Mutating a nanobody against a fungal F5/8 type C domain

The surface covered by this nanobody consisted mostly of loops on an F5/8 type C domain-containing protein from Cutaneotrichosporon. One stretch offered small hydrophobic side chains and exposed backbone, then ran into a pair of arginines at the start of a helix. Beside it lay a polar patch formed by threonine, glutamine and another arginine. All structures here were computed, and every statement about binding is a prediction drawn from a modeled interface, with nothing measured.

Target sequence: MDQDLIPAGTTVHVPHTLVGTRRLSMLNDDDAGWTSTSTPTWINLRFPAPITASRIAITFHGGFVATSIILSASKKLAKVFPEDVNRRQVFQFPKTEMETLKLEMPGSTDNQGRITVYRVEVLE

Starting nanobody: QVKLEESGGGLVQAGGSLRLSCAASGRTSSIDNMGWFRQTPGKERELVAAIIWDDGITHYADSVKGRFTISRDNAKSTVYLQMNSLKPEDTAVYYCAAYDPVIERDYWGPGTQVTVSS

Structure prediction before any mutation:
Amino acid sequence: MDQDLIPAGTTVHVPHTLVGTRRLSMLNDDDAGWTSTSTPTWINLRFPAPITASRIAITFHGGFVATSIILSASKKLAKVFPEDVNRRQVFQFPKTEMETLKLEMPGSTDNQGRITVYRVEVLE
Amino acid sequence: QVKLEESGGGLVQAGGSLRLSCAASGRTSSIDNMGWFRQTPGKERELVAAIIWDDGITHYADSVKGRFTISRDNAKSTVYLQMNSLKPEDTAVYYCAAYDPVIERDYWGPGTQVTVSS
Repeated sequence: MDQDLIPAGTTVHVPHTLVGTRRLSMLNDDDAGWTSTSTPTWINLRFPAPITASRIAITFHGGFVATSIILSASKKLAKVFPEDVNRRQVFQFPKTEMETLKLEMPGSTDNQGRITVYRVEVLE
Repeated sequence: QVKLEESGGGLVQAGGSLRLSCAASGRTSSIDNMGWFRQTPGKERELVAAIIWDDGITHYADSVKGRFTISRDNAKSTVYLQMNSLKPEDTAVYYCAAYDPVIERDYWGPGTQVTVSS
């Protein structure tokens, strides 16, 4: 069973948030989610204590999906290419101890540059 | 504090038009985007349209594209929703909302009923 390693007390930072959505919704099972106002955009998770992980799971809203994600901690970990679907998608990166995890998203499947994220999980 | 007041709702025949207005007052200088949401009983609020204050970029739900237009008043913190070719499915309470990124807070109006009869 996949267990989300994101600790309580993790903060989420984003450059912009569309009205009616919330950056912290991506860490919870709530339906509000977070929507960017444009691309390029990014998500930066800051953990209160280091975690060691090798995978990330992301749930987007189909039609508002990042065309690529650059994953980094202290250094670049991977570049991944989500499918334009609603379902939870899991991506691998080299096993790394991290205090932060950044997702850079330069483009969107939406022609107006929106990206909607309902959930992010960080996995062993 | 920001206060939002909607106006312009009402009863209209299918195929008709309405124009909603939302006036924002109070400490509005930090608001960076505003939008219209709608809600029917038993369903969650859904975004109808939004406008980004800085550059005027607009967003629309697919169900309203080509029929609804969001706009703003250059001189005031007021947004409008022009609703054309109304359908019974557009019947809902319409809410104005504004986002303040400095305090990370949404403000919501009390809502205005739009009823489209067949």

Residues are numbered sequentially along each chain, without an antibody numbering scheme. At the start, the binder's N33, F37 and Y99 gathered around target V19, while its E104 and D106 paired with target R23 and R22. Binder I52 and H59 covered the patch around target T37. Each variant was made from, and compared with, the best design so far, called the parent. Mutations always refer to the binder.

The first variant, A97->I + Y99->D + R105->M, sent predicted affinity sharply down. In the parent, these three CDR3 residues had different roles: Y99 packed on target T17 and V19, A97 grazed V19, and R105 grazed R22. The variant had no reliable pose. Replacing an aromatic ring with a charge beside valine could have been costly, but the three effects could not be separated.

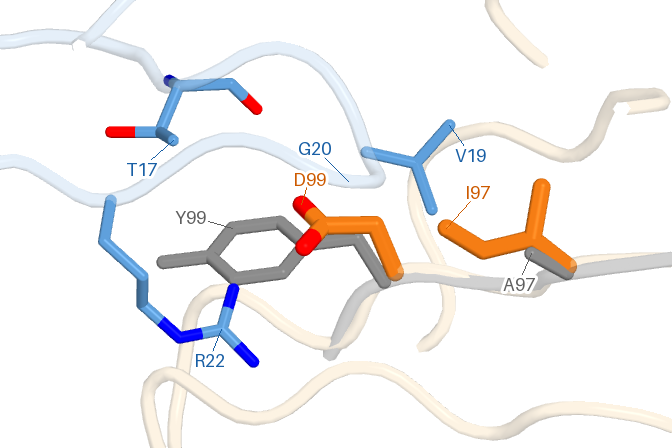
Y99->D and A97->I overlaid on the parent's pose near target T17, V19, G20 and R22, with old side chains gray, new ones orange and target residues blue. Each close-up shows one of several predicted models, with close polar atoms joined by dashes; the text follows the consensus of the predictions, so the two can differ.

With Y99->A alone, predicted affinity also fell steeply, and the model could not place the binder with confidence. Alanine's methyl group cannot span the space that tyrosine filled against target T17 and V19, suggesting that this position needed a large side chain.

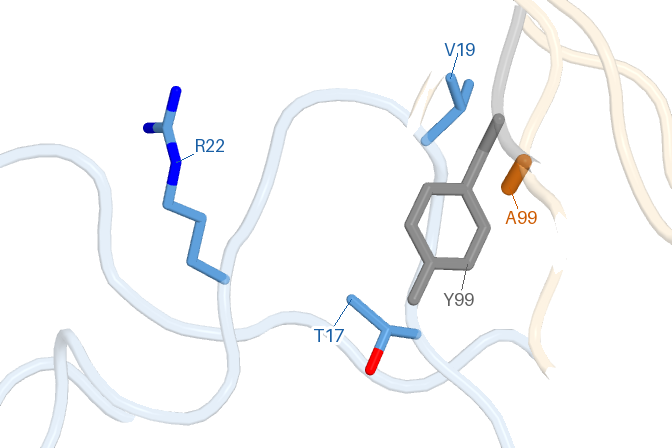
Y99->A beside target T17, V19 and R22.

I52->V + E104->Q + R105->W produced a large drop in predicted affinity. It shortened the CDR2 side chain resting on target T37, neutralized the salt-bridge partner of R23, and put a bulky ring at the edge of R22. No dependable complex emerged to show which change mattered.

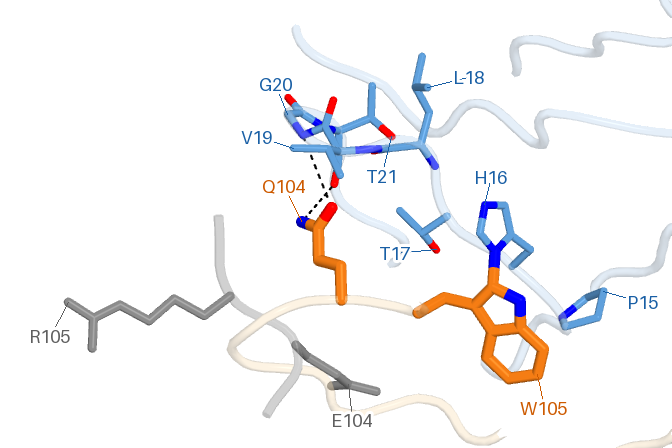
E104->Q and R105->W with the target stretch from P15 to T21.

Predicted affinity fell far below the parent's with A98->P. This CDR3 alanine had only brushed target V19, so lost contact was an unlikely reason for the uncertain pose. Proline restricts the backbone and lacks an amide hydrogen, which may have disturbed the base of the loop.

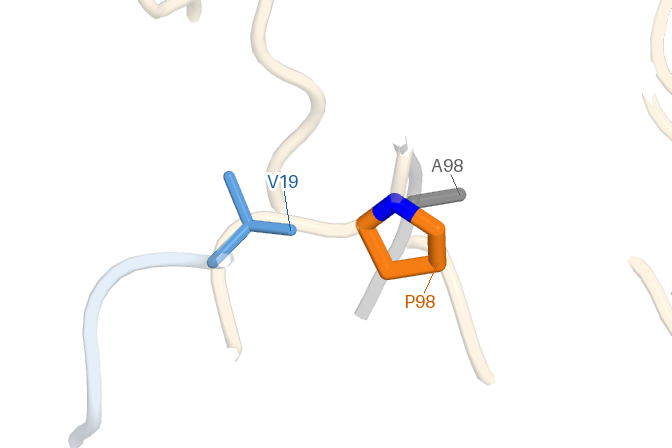
A98->P overlaid on the parent's pose beside target V19.

For I52->V + A98->K + D106->A, the prediction was again much weaker binding, with no settled placement. Binder D106 had formed a salt bridge with target R22 and a hydrogen bond to the backbone of G20, and alanine's side chain could supply neither. Lysine beside V19 and the shorter residue over T37 were also possible causes.

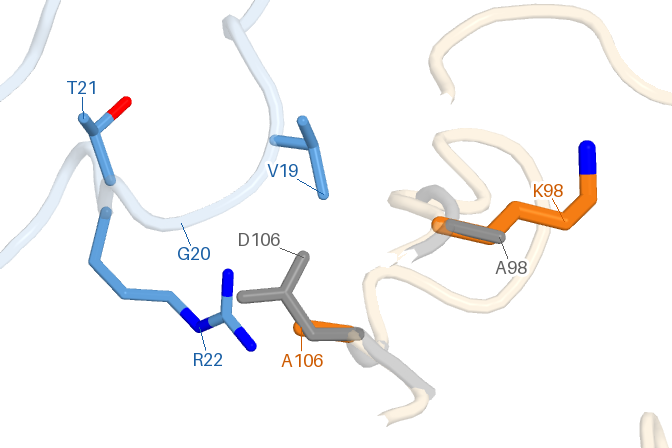
D106->A and A98->K overlaid on the parent's pose near target V19, G20, T21 and R22.

D55->S + E104->L + D106->A lowered predicted affinity greatly. D55 in CDR2 had made no lasting target contact, but the other two mutations removed both polar side chains facing target R22 and R23. That plausibly left the arginines and nearby backbone without partners, although the pose was too uncertain to confirm it.

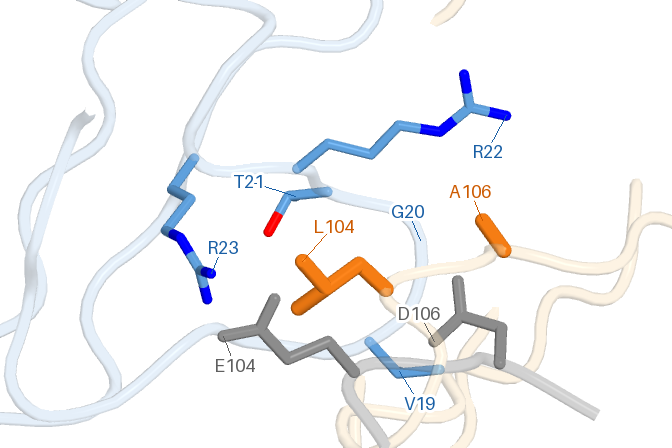
D106->A and E104->L near target V19 through R23.

The single mutation H59->S brought a steep fall in predicted affinity. The histidine had hydrogen-bonded to target Q112, R114 and the backbone of T37, while also packing on R114. Serine is polar but probably too short to bridge these partners, and the variant found no convincing position on the target.

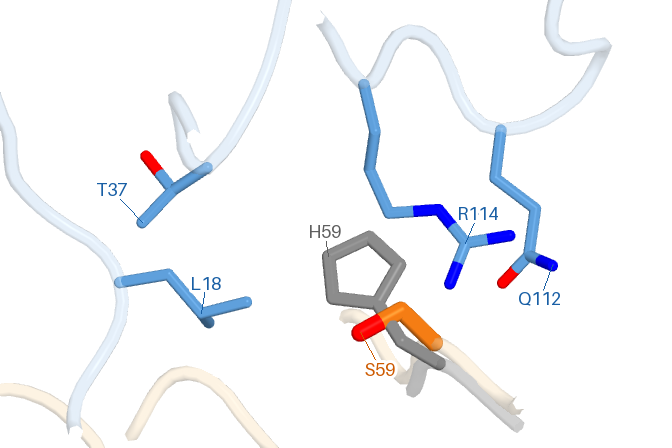
H59->S among target L18, T37, Q112 and R114.

After D32->G in CDR1, predicted affinity dropped sharply and the pose became unreliable. The aspartate had made only marginal contact with target H16, which did not explain so large a loss. Glycine's flexibility may have unsettled the neighboring binder residue, N33.

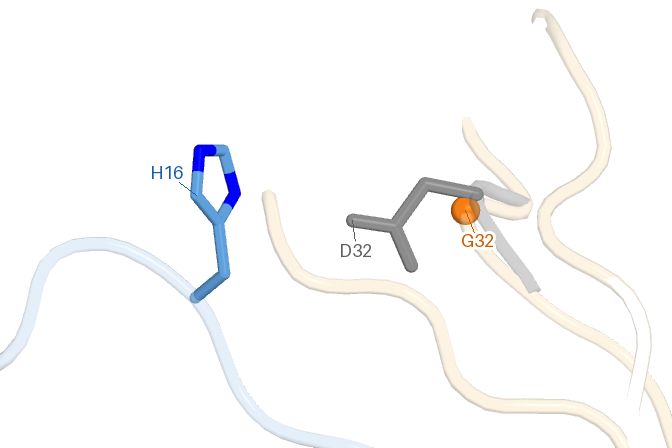
D32->G overlaid on the parent's pose next to target H16.

G35->R likewise cut predicted affinity heavily. The glycine, at the end of CDR1, lay just within reach of target V19. A long, charged side chain probably had no room there, though the model gave no trustworthy arrangement in which to check for a clash.

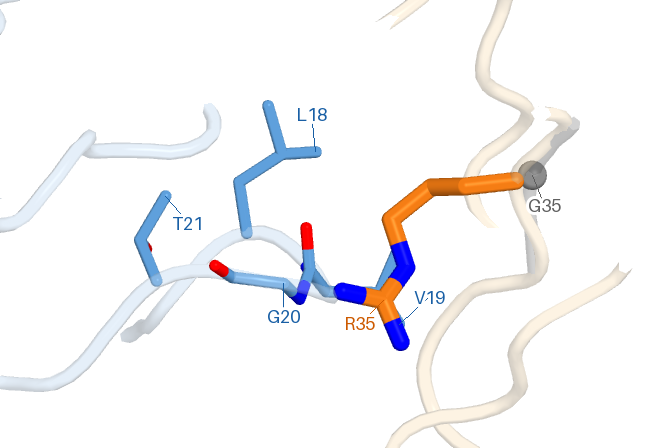
G35->R overlaid on the parent's pose near target L18, V19, G20 and T21.

Predicted affinity was far lower for N33->R + A98->G + D106->Y, whose placement remained unresolved. Binder N33 had hydrogen-bonded to the backbone of target T17 and V19 and packed on L18 and V19. Arginine would struggle to copy that close fit, but the variant also loosened the backbone near V19 and put a large ring where D106 had met G20 and R22.

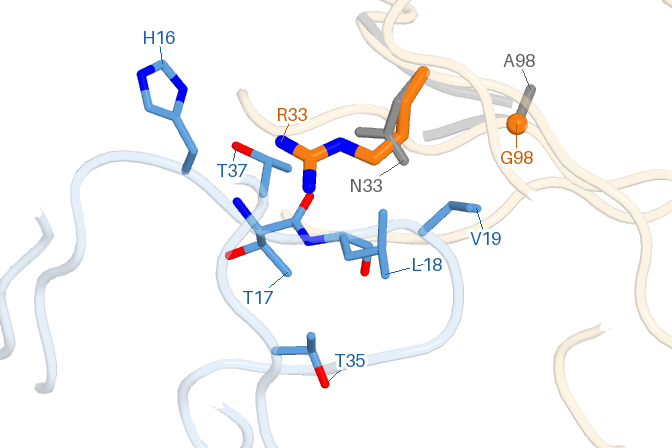
N33->R and A98->G overlaid on the parent's pose near target H16 through V19, T35 and T37.

I52->M + E104->T + D106->N gave another large decline in predicted affinity. It replaced the branched side chain on target T37 with a flexible one and removed the charges that had paired with R23 and R22. Without a credible pose, the loss could not be assigned to any one mutation. The starting nanobody remained the parent.

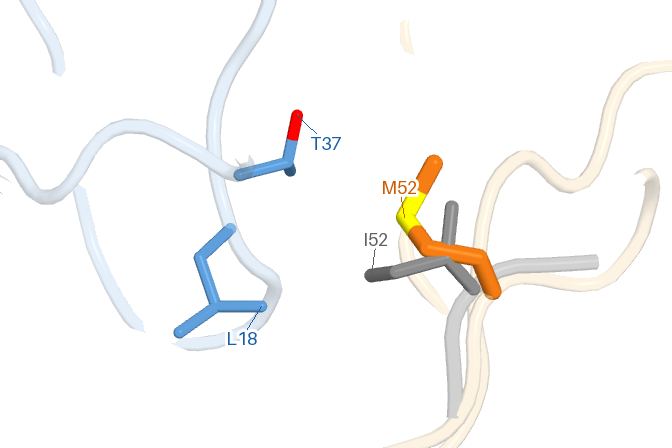
I52->M beside target L18 and T37.

With T58->M + E104->Q + D106->N, predicted affinity rose sharply. M58 in CDR2 only skimmed target Q112, as threonine had. Q104 exchanged the salt bridge to target R23 for a hydrogen bond and packing against the same residue. N106 gave up the salt bridge to R22, but hydrogen-bonded to the backbone of both G20 and T21 and packed on G20. An amide can donate as well as accept hydrogen bonds, which may have suited this exposed backbone.

No single mutation could take the credit. Both Q104 and N106 had appeared in earlier losing combinations, showing why a group's result cannot be applied to each member. All three mutations were carried forward in the new parent.

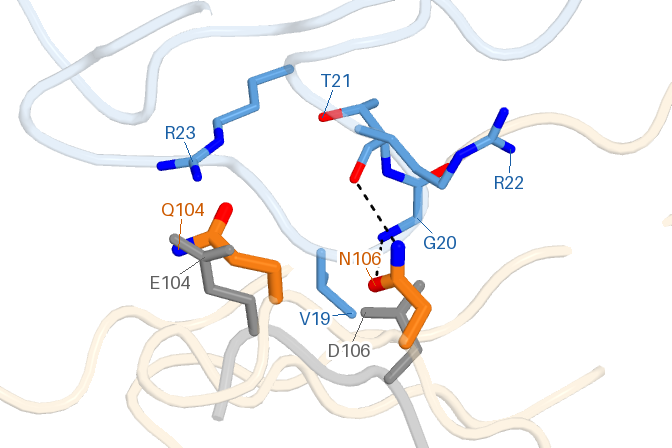
D106->N and E104->Q along target V19 through R23.

N106->Q made predicted affinity fall a long way, and the pose was no longer well defined. Glutamine kept the amide but extended it by one methylene group. The hydrogen bonds to the backbone of target G20 and T21 therefore seemed to depend on asparagine's shorter reach.

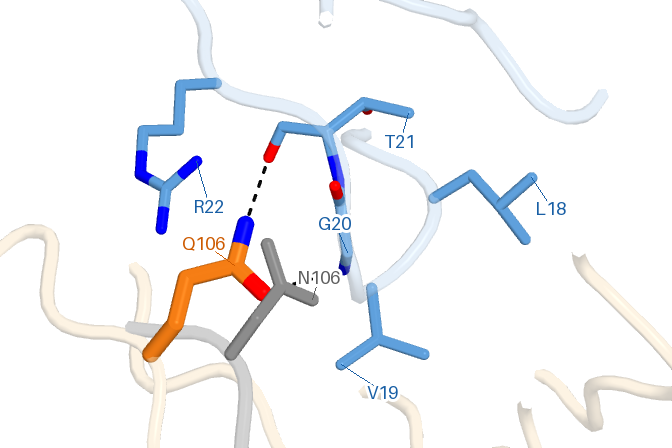
N106->Q beside target L18 through R22.

For S29->F + Y99->R + Q104->E, predicted affinity fell, though less drastically. Binder position 29 in CDR1 made no steady contact before or after. R99 still packed on target T17 and V19, consistent with a long side chain partly standing in for the ring, and E104 restored the salt bridge to R23 while keeping the packing. These contacts did not explain the decline, although an added positive charge near the target's arginines may have contributed.

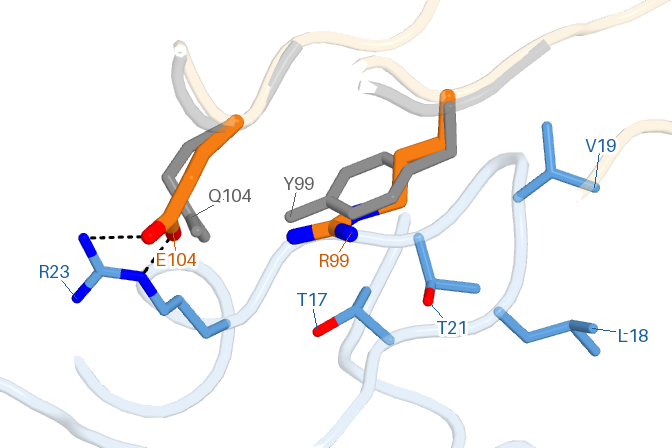
Y99->R and Q104->E near target T17, L18, V19, T21 and R23.

Q104->D raised predicted affinity by a large margin. Where glutamine had engaged only target R23, aspartate formed salt bridges with both R22 and R23, packed on both, and hydrogen-bonded to the backbone of R23 and L24. Binder Y99 and the backbone of binder P101 also gained hydrogen bonds to R23. The start of a helix exposes backbone NH groups, and a short carboxylate appeared well placed to accept their hydrogen bonds. Glutamate had carried the same charge without making this network, so length probably mattered too. This variant became the parent.

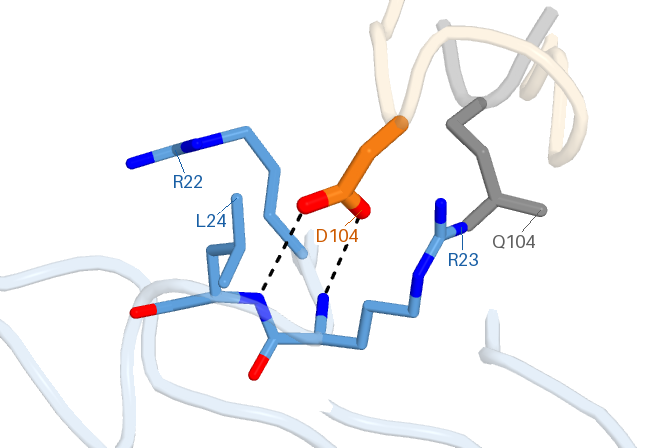
Q104->D with target R22, R23 and L24.

A97->Q caused a steep drop in predicted affinity and left the binding position in doubt. Alanine had made only light contact with target V19. Both this glutamine and the earlier isoleucine were larger, suggesting limited room at the base of CDR3, although only glutamine was tested alone.

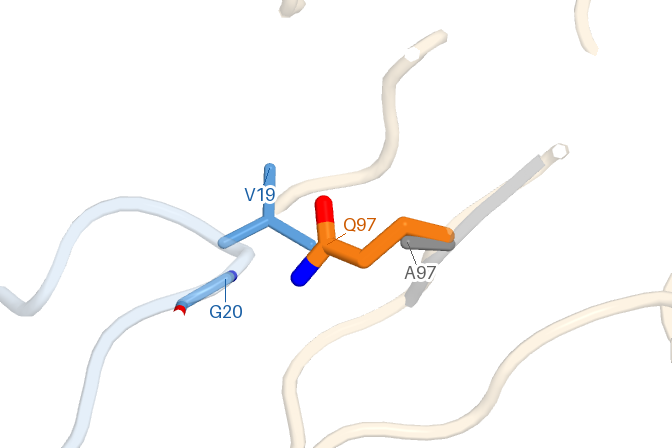
A97->Q overlaid on the parent's pose near target V19 and G20.

The best design overall was thus the Q104->D variant, which differed from the start by T58->M + E104->D + D106->N. Its modeled interface was confident, and its predicted affinity was far higher than that of the starting nanobody.

Final nanobody: QVKLEESGGGLVQAGGSLRLSCAASGRTSSIDNMGWFRQTPGKERELVAAIIWDDGIMHYADSVKGRFTISRDNAKSTVYLQMNSLKPEDTAVYYCAAYDPVIDRNYWGPGTQVTVSS

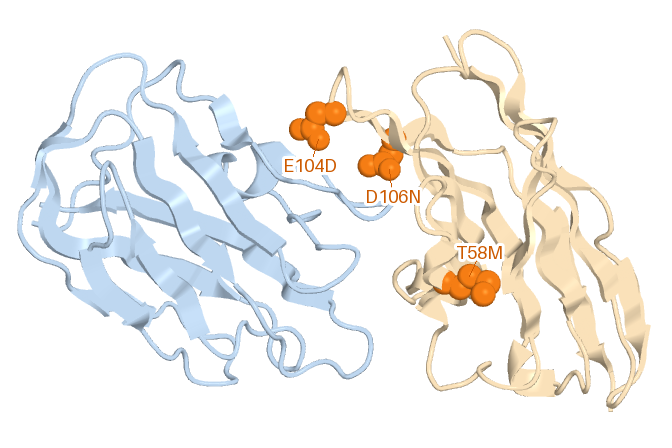
The whole final complex, with the target pale blue, the binder pale orange and side chains that differ from the start shown as orange spheres.

The predictions favored a binder that fitted the target stretch from T17 to L24 with short polar side chains and close packing. The clearest preference was for aspartate at binder position 104, meeting target R22, R23 and the helix backbone. Asparagine at 106 suited the backbone of target G20 and T21, where glutamine appeared too long. Around target V19 and G20, the favored design kept N33 for backbone hydrogen bonds, a large side chain at 99, preferably tyrosine, and framework F37 and W108 for packing.

On the neighboring patch, the predictions favored histidine at binder position 59 to reach target T37, Q112 and R114, supported by a hydrogen bond from the backbone of binder Y60 to Q112. Binder I52 stayed against target T37, though neither its role nor that of M58 was tested alone. The changes to avoid were shrinking binder Y99 or H59, enlarging G35 or A97, and introducing proline at 98 or glycine at 32. Even positions that scarcely contacted the target could be predicted to tolerate little change.